Minibinder edits against a Mycobacterium antibiotic biosynthesis monooxygenase

The target is an antibiotic biosynthesis monooxygenase from Mycobacterium, or possibly one domain of it. The site is a largely nonpolar, proline-rich surface made mostly of loops. Nothing here is measured: the structures are computed, and the effect of each edit is inferred from the modelled interface.

Target sequence: MPVTVLLELKFKPDEVSAARELMGRTLEVTRAFEGNLQTDVLVDEDDEAHWIIYEVWDSVEHDEAYRAFRAGEGKVTQLPPLLAAPPVKTRYVTSDI

Starting binder, 63 residues: QLSDEELIEEIVREMVEPDPEYRRYARSFLEYYMRENPGASEEELRRRLIRFFRFFGFPLRPQ

In silico complex, binder last:
């Protein structure tokens, strides 16, 4: 069963250009990762430093395998210094409503 | 009365293991947060650092 993940990122305002470059490279790997069905960057129209990464994974297990990759070999060490706040990750299932 | 720098170093020493990389992440975050939130209490600073570290899976020292 596919799952949707929203990853909220708040960048330091003077780091937005660096964030765009880093996340452009980072999300290429995400989009190619087994089970990634969709990955979009949504930028708050009122705050270019406030993003939602919208992700759809083929299963919970695929999402969890990707997170494990990023916690280990795929760690993005350049990301933490760019952030103004702790990221927030929330996972959802699609309702049949 | 601790300066901002002294408060940051106290929090980092108490909460983050003595790894230069993790301590650099913690300092960078706290420095920025304090600048943007000058009224933030020490309790709020510690809570925000915990959330930041937990997201990345970075180790925290027991209190």
């Amino acid at each position: 069963m596919p799952v949707t993940v929203l990853l909220e990122l708040k960048f330091k305002p003077d780091e937005v250009s660096a964030a765009r470059e880093l996340m452009g490279r980072t999300l290429e790997v995400t989009r190619a990762f087994e089970g990634n069905l969709q990955t979009d960057v949504l930028v708050d129209e009122d705050d270019e430093a406030h993003w939602i990464i919208y992700e759809v994974w083929d299963s919970v297990e695929h999402d969890e395998a990707y997170r494990a990759f990023r916690a280990g070999e795929g760690k993005v060490t350049q990301l933490p210094p760019l952030l103004a706040a702790p990221p927030v990750k929330t996972r959802y299932v699609t309702s049949d409503i | 009365q601790l300066s901002d720098e002294e408060l940051i170093e106290e929090i980092v020493r108490e909460m983050v293991e003595p790894d230069p990389e993790y301590r650099r992440y913690a300092r960078s975050f706290l420095e920025y947060y304090m600048r943007e939130n000058p009224g933030a209490s020490e309790e709020e600073l510690r809570r925000r650092l915990i959330r930041f570290f937990r997201f990345f899976g970075f180790p925290l020292r027991p209190q």

The site runs from target Leu79 to Lys89 and takes in Leu7, Lys12 and Pro13. On binder helix 2, Tyr25 lies against target Pro80 and Pro81, Phe29 against Ala85 and Pro86, and Tyr32 against Lys12 and Ala84, while Ser28 hydrogen-bonds to Lys12. Binder helix 3 contributes Arg51, Phe52, Phe55 and Phe56, and the following loop adds Phe58. Each variant is made from the best binder so far, called the parent sequence.

The binder with p.Tyr22Arg/p.Arg51Glu/p.Phe56Tyr is predicted to underperform the parent sequence. Binder Phe56 normally sits among target Leu79, Pro80, Leu83 and Pro87, where an added hydroxyl may be costly to bury. The variant cannot be placed reliably, so its own contacts are unknown.

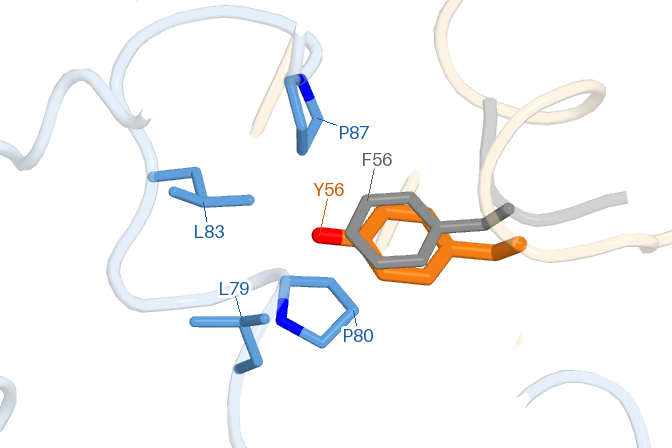
Binder p.Phe56Tyr beside target Leu79, Pro80, Leu83 and Pro87, with the old side chain gray, the new one orange and target residues blue. In every panel, a dashed line is a polar contact in that particular model; some don't hold up in repeat predictions, and the text doesn't count them.

With p.Phe29Pro/p.Phe55Tyr, the modelled complex seems more loosely bound, and its arrangement is uncertain. Proline removes the ring covering target Ala85 and Pro86 and may distort binder helix 2. Tyrosine adds a polar group to the ring that meets target Leu7 and Pro87.

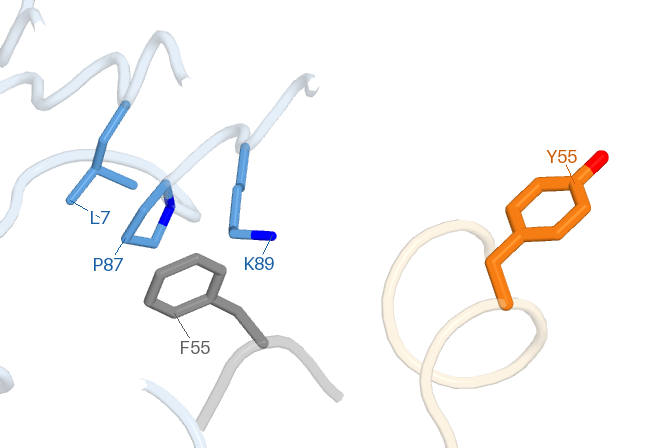
Binder p.Phe55Tyr, laid onto the parent pose, near target Leu7, Pro87 and Lys89.

For p.Tyr32Val/p.Arg48Met/p.Phe56Tyr, predicted binding decreases, and no clear pose emerges. Valine is a poor helix former and replaces a ring resting on target Lys12 and Ala84, although the recurring hydroxyl at binder position 56 could also be responsible.

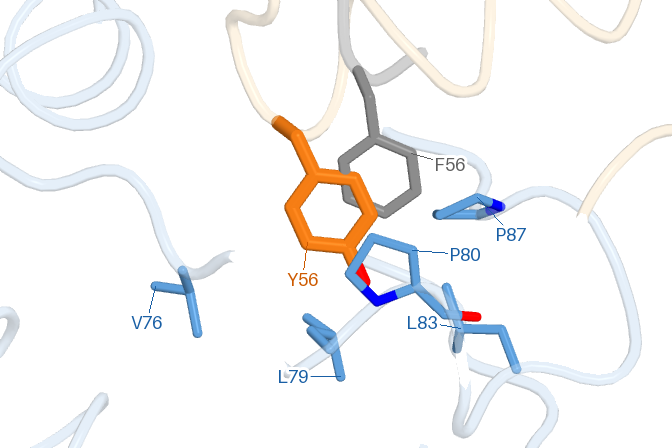
Binder p.Phe56Tyr with target Val76, Leu79, Pro80, Leu83 and Pro87.

The combination p.Tyr22Met/p.Tyr32Lys/p.Arg51Asp/p.Phe56Asp weakens predicted binding and leaves the placement in doubt. Aspartates replace the binder arginine on target Pro86 and the phenylalanine on target Leu79 and Leu83. Such surfaces probably offer a charge little in return for losing its water.

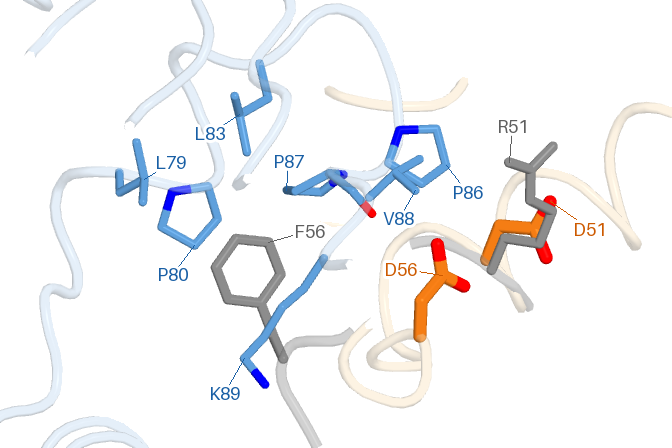
Binder p.Arg51Asp/p.Phe56Asp, laid onto the parent pose, near target Leu79, Leu83, Pro86 and Pro87.

The binder with p.Ser28Gln/p.Arg51Gly/p.Phe55Val/p.Phe56Tyr is expected to bind less well than the parent sequence. Its contacts are unresolved. Glutamine may upset the hydrogen bond to target Lys12, while glycine and valine offer less surface to target Pro86 and Pro87 and may loosen binder helix 3.

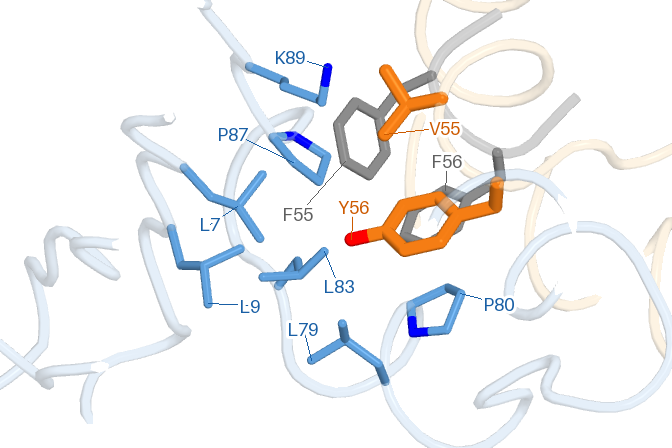
Binder p.Phe55Val/p.Phe56Tyr with target Leu7, Leu79, Leu83 and Pro87.

With p.Glu21Leu, the computed complex seems more loosely bound and has no dependable pose. Binder Glu21, on helix 2, only grazes target Thr77, so the contacts do not explain the loss.

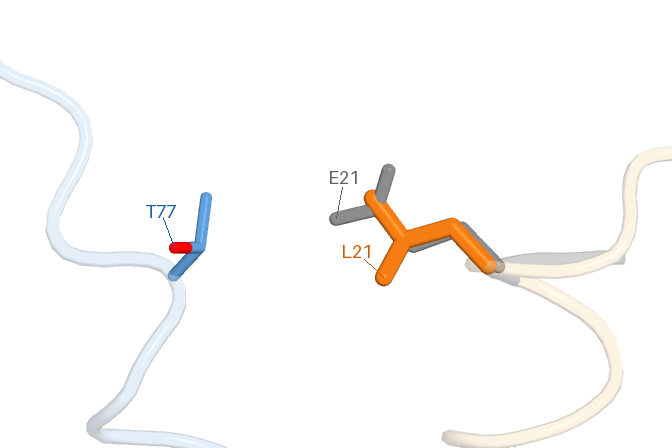
Binder p.Glu21Leu near target Thr77.

For p.Tyr25Leu/p.Phe52Leu, predicted binding increases, and this variant becomes the parent sequence. Binder Leu25 still lies on target Pro80 and Pro81 but gives up the tyrosine's hydrogen bond to the target Thr77 backbone. Binder Leu52 keeps target Pro86 and loses Pro80 and Leu83. Smaller nonpolar side chains may let the helices settle more easily, but neither edit is tested alone.

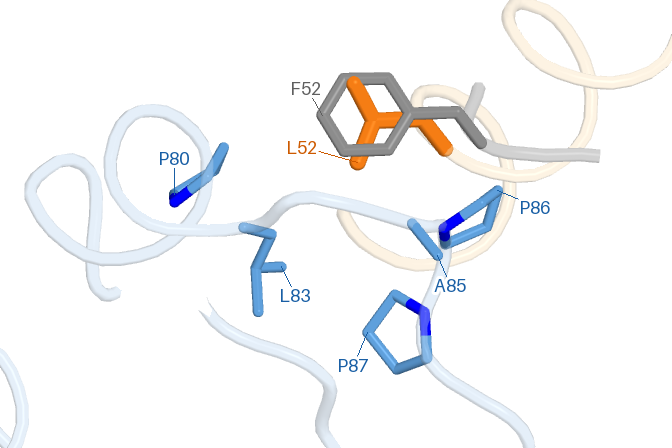
Binder p.Phe52Leu with target Pro80, Leu83 and Pro86.

The pair p.Phe55Trp/p.Phe58Arg greatly weakens predicted binding, leaving no trustworthy placement. Tryptophan may be too bulky beside target Leu7 and Pro87, and arginine puts a charge where a binder loop ring rested on target Pro80.

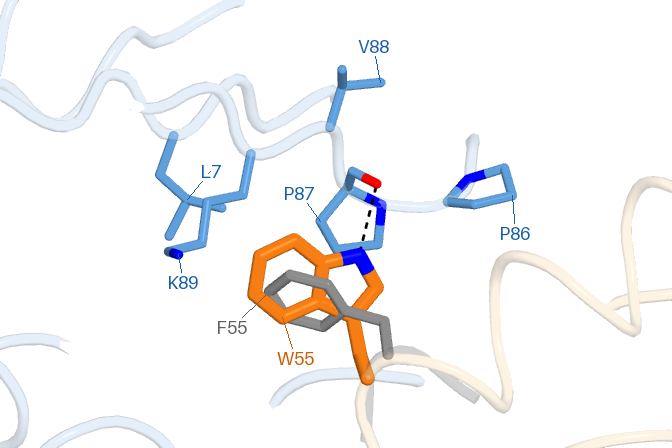
Binder p.Phe55Trp with target Leu7, Pro87 and Lys89.

The binder with p.Arg48Leu/p.Arg51Ala/p.Leu52Glu/p.Phe55Trp is predicted to fall far short of the parent sequence. Binder positions 48, 51 and 52 all contact target Pro86 in the parent. A glutamate against that nonpolar ring is a plausible liability, as is the tryptophan, but the new pose is too uncertain to tell.

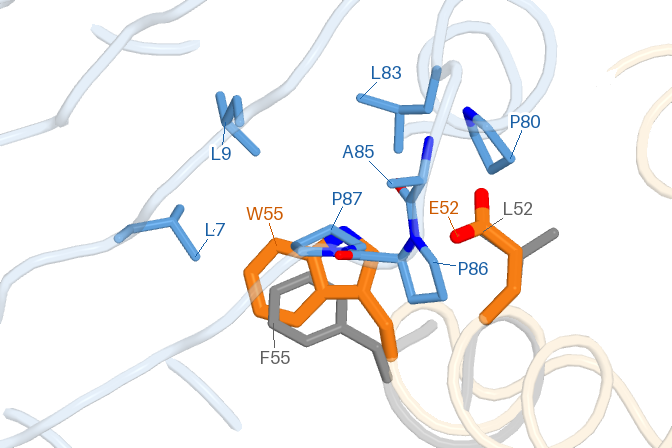
Binder p.Leu52Glu/p.Phe55Trp, laid onto the parent pose, near target Leu7, Pro86 and Pro87.

With p.Tyr32His/p.Glu43Ala/p.Arg51Glu, the modelled complex seems much more tightly bound, and all three edits carry forward. Binder His32 retains target Lys12 and Ala84, binder Glu51 retains target Pro86, and position 43 has no lasting target contact before or after. Binder Ser28 regains its hydrogen bond to target Lys12, perhaps because the smaller ring leaves room. The same Glu51 appeared in a losing variant, so that loss probably depended on its context.

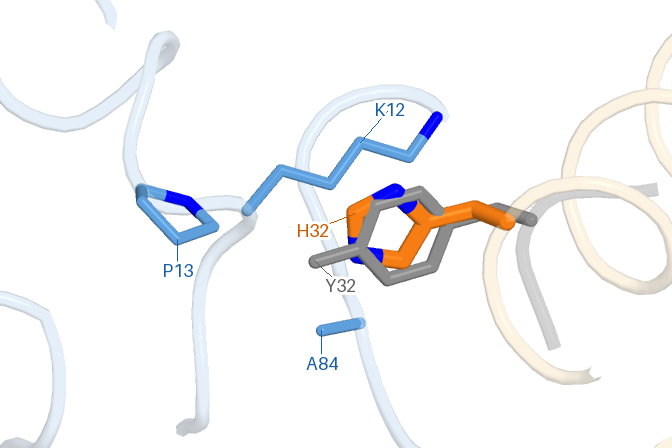
Binder p.Tyr32His with target Lys12, Pro13 and Ala84.

For p.Phe29Leu, predicted binding decreases sharply. Binder Phe29 covers target Ala85 and Pro86, whereas the variant adopts a different pose, with its leucine against target Glu28, Val29 and Ala32. This single edit suggests that the flat aromatic face, a good partner for proline, helps hold the binder at its site.

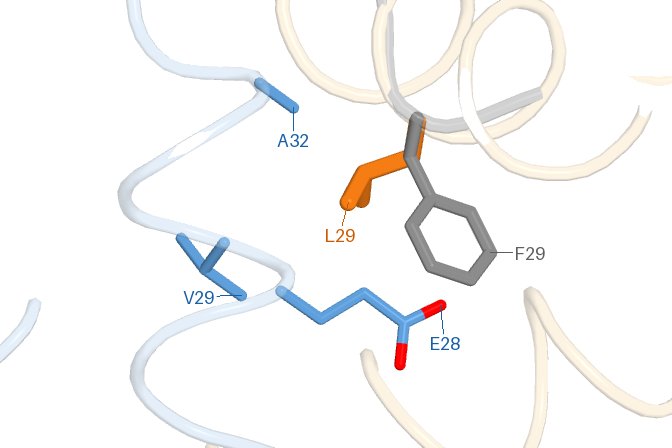
Binder p.Phe29Leu, with the parent laid onto the new pose, near target Glu28, Val29 and Ala32.

The combination p.Glu51Gln/p.Leu52Phe/p.Phe56Tyr greatly weakens computed binding, and the binder has no clear position. It restores a bulky ring beside target Pro86 and again adds a hydroxyl near target Leu79 and Leu83. Either could spoil the fit.

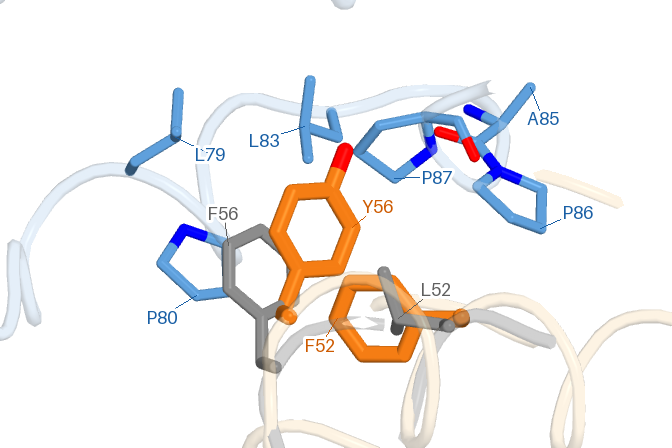
Binder p.Leu52Phe/p.Phe56Tyr, laid onto the parent pose, near target Leu79, Pro80, Leu83 and Pro86.

The binder with p.Arg48Gln/p.Glu51Arg roughly matches the parent sequence in predicted binding and is not kept. Binder Gln48 only brushes target Pro86, where arginine made firmer contact, while binder Arg51 rests on it as glutamate did. Position 51 may therefore work through its carbon chain more than its charge, unless the two edits offset each other.

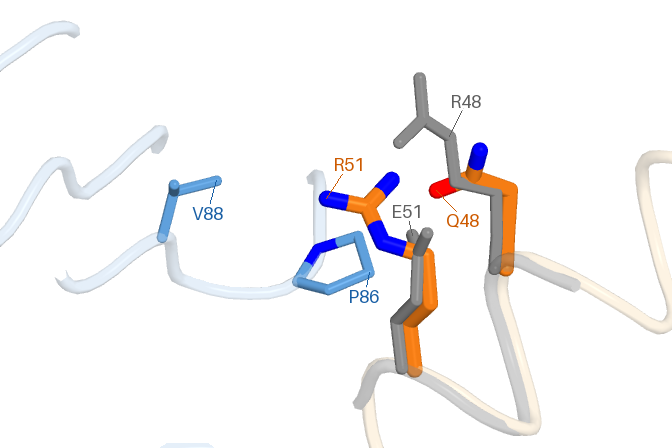
Binder p.Arg48Gln/p.Glu51Arg with target Pro86 and Val88.

With p.Leu25Gln/p.Phe29Leu/p.Tyr33Trp/p.Glu51Asp, the predicted complex seems far more loosely bound, and its geometry is unreliable. Binder Leu29, already harmful alone, may be explanation enough. Glutamine also brings a polar amide to the position facing target Pro80 and Pro81.

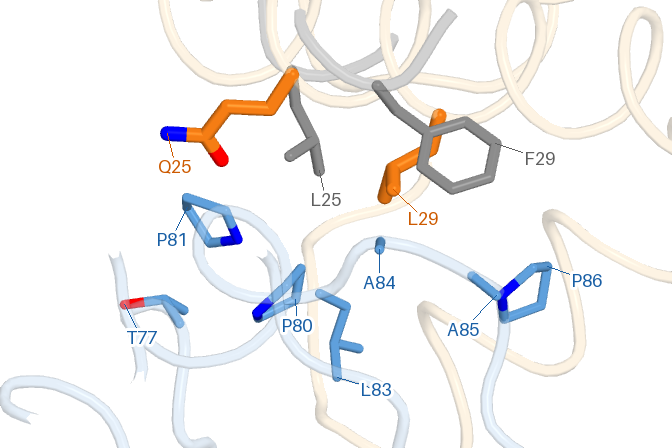
Binder p.Leu25Gln/p.Phe29Leu with target Pro80, Pro81, Ala85 and Pro86.

For p.Leu25Met/p.His32Gln/p.Glu51Leu/p.Phe56Tyr, expected binding drops steeply, with no well-defined pose. The edits alter contacts across the site, from target Lys12 to Pro80 and Pro86. Binder Tyr56 again accompanies a loss, though its share cannot be separated.

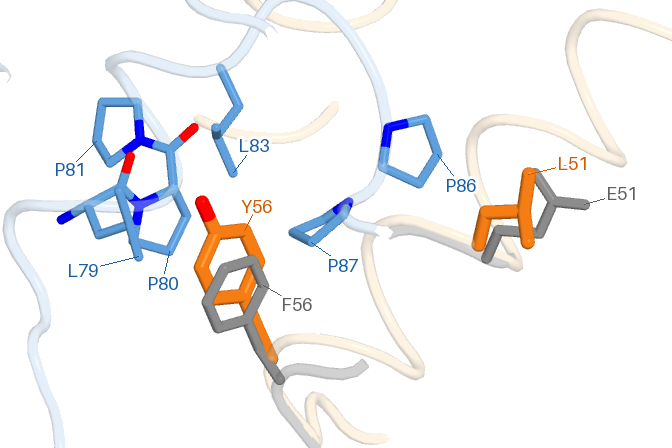
Binder p.Glu51Leu/p.Phe56Tyr, laid onto the parent pose, near target Leu79, Leu83, Pro86 and Pro87.

The edit p.Arg48Asn improves predicted binding and joins the parent sequence. Asparagine on binder helix 3 meets target Pro86 as arginine did, while binder Phe29 loses its contact with that proline. A short, neutral side chain may fit more easily here, but the contacts alone do not account for the gain.

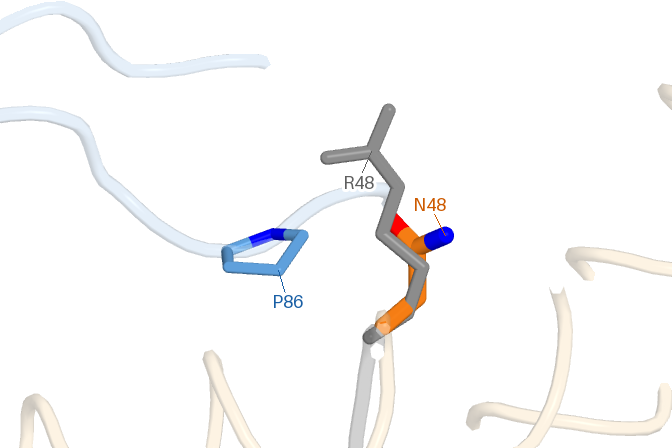
Binder p.Arg48Asn beside target Pro86.

The binder with p.Glu17Pro/p.Tyr22Gly/p.Glu31Arg/p.His32Ala is predicted to outbind the parent sequence and replaces it. Binder positions 17, 22 and 31 make no lasting target contact in either version. Binder Ala32 still reaches target Lys12 and Ala84, binder Phe29 recovers target Pro86, and binder Glu36 now meets target Pro13. Alanine may let helix 2 approach the target loop more closely, though no variant isolates it.

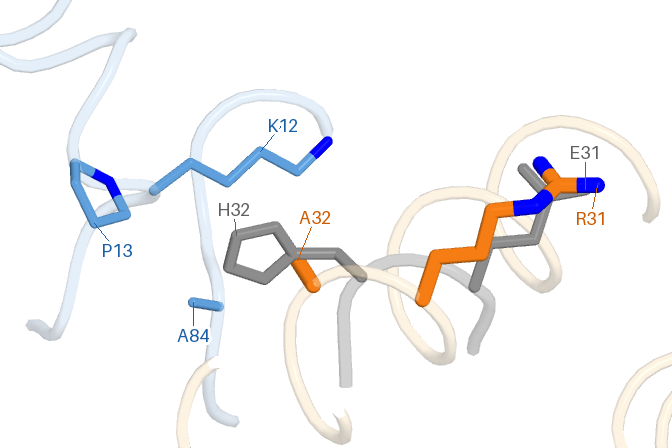
Binder p.Glu31Arg/p.His32Ala with target Lys12, Pro13 and Ala84.

That variant is the best overall, with a confidently modelled interface and far better predicted binding than the start. It carries p.Glu17Pro/p.Tyr22Gly/p.Tyr25Leu/p.Glu31Arg/p.Tyr32Ala/p.Glu43Ala/p.Arg48Asn/p.Arg51Glu/p.Phe52Leu.

Final binder: QLSDEELIEEIVREMVPPDPEGRRLARSFLRAYMRENPGASEAELRRNLIELFRFFGFPLRPQ

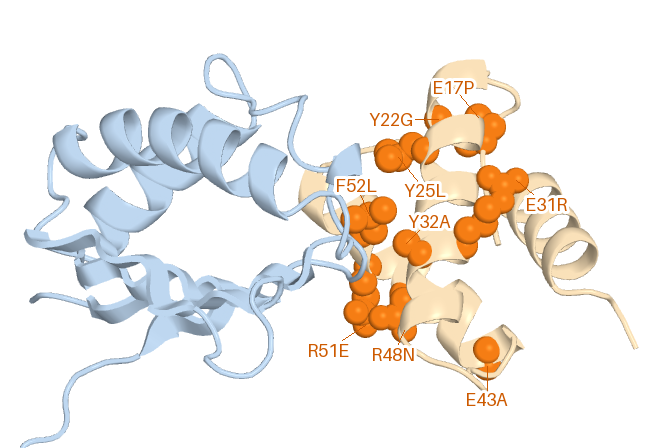
The final complex, with the target pale blue, the binder pale orange and side chains that differ from the start as orange spheres.

The predictions favor a binder that covers the target's prolines with nonpolar side chains. Binder Phe29 over target Ala84 to Pro86 has the most direct support. Binder Phe55 on target Leu7 and Pro87, Phe56 among target Leu79, Pro80, Leu83 and Pro87, and Phe58 on target Pro80 also appear worth keeping, although they change only alongside other edits. Around these rings, the favored binder has leucines at 25 and 52, Ser28 hydrogen-bonded to target Lys12, a small residue at 32 and Glu36 against target Pro13. Beside target Pro86 it has asparagine at 48 and glutamate, or perhaps arginine, at 51.

The predictions disfavor leucine at binder positions 21 and 29. On the weaker evidence of combined edits, they also disfavor proline at 29, a hydroxyl or a change of size at 55, a hydroxyl at 56, and charge at 52, 56 or 58.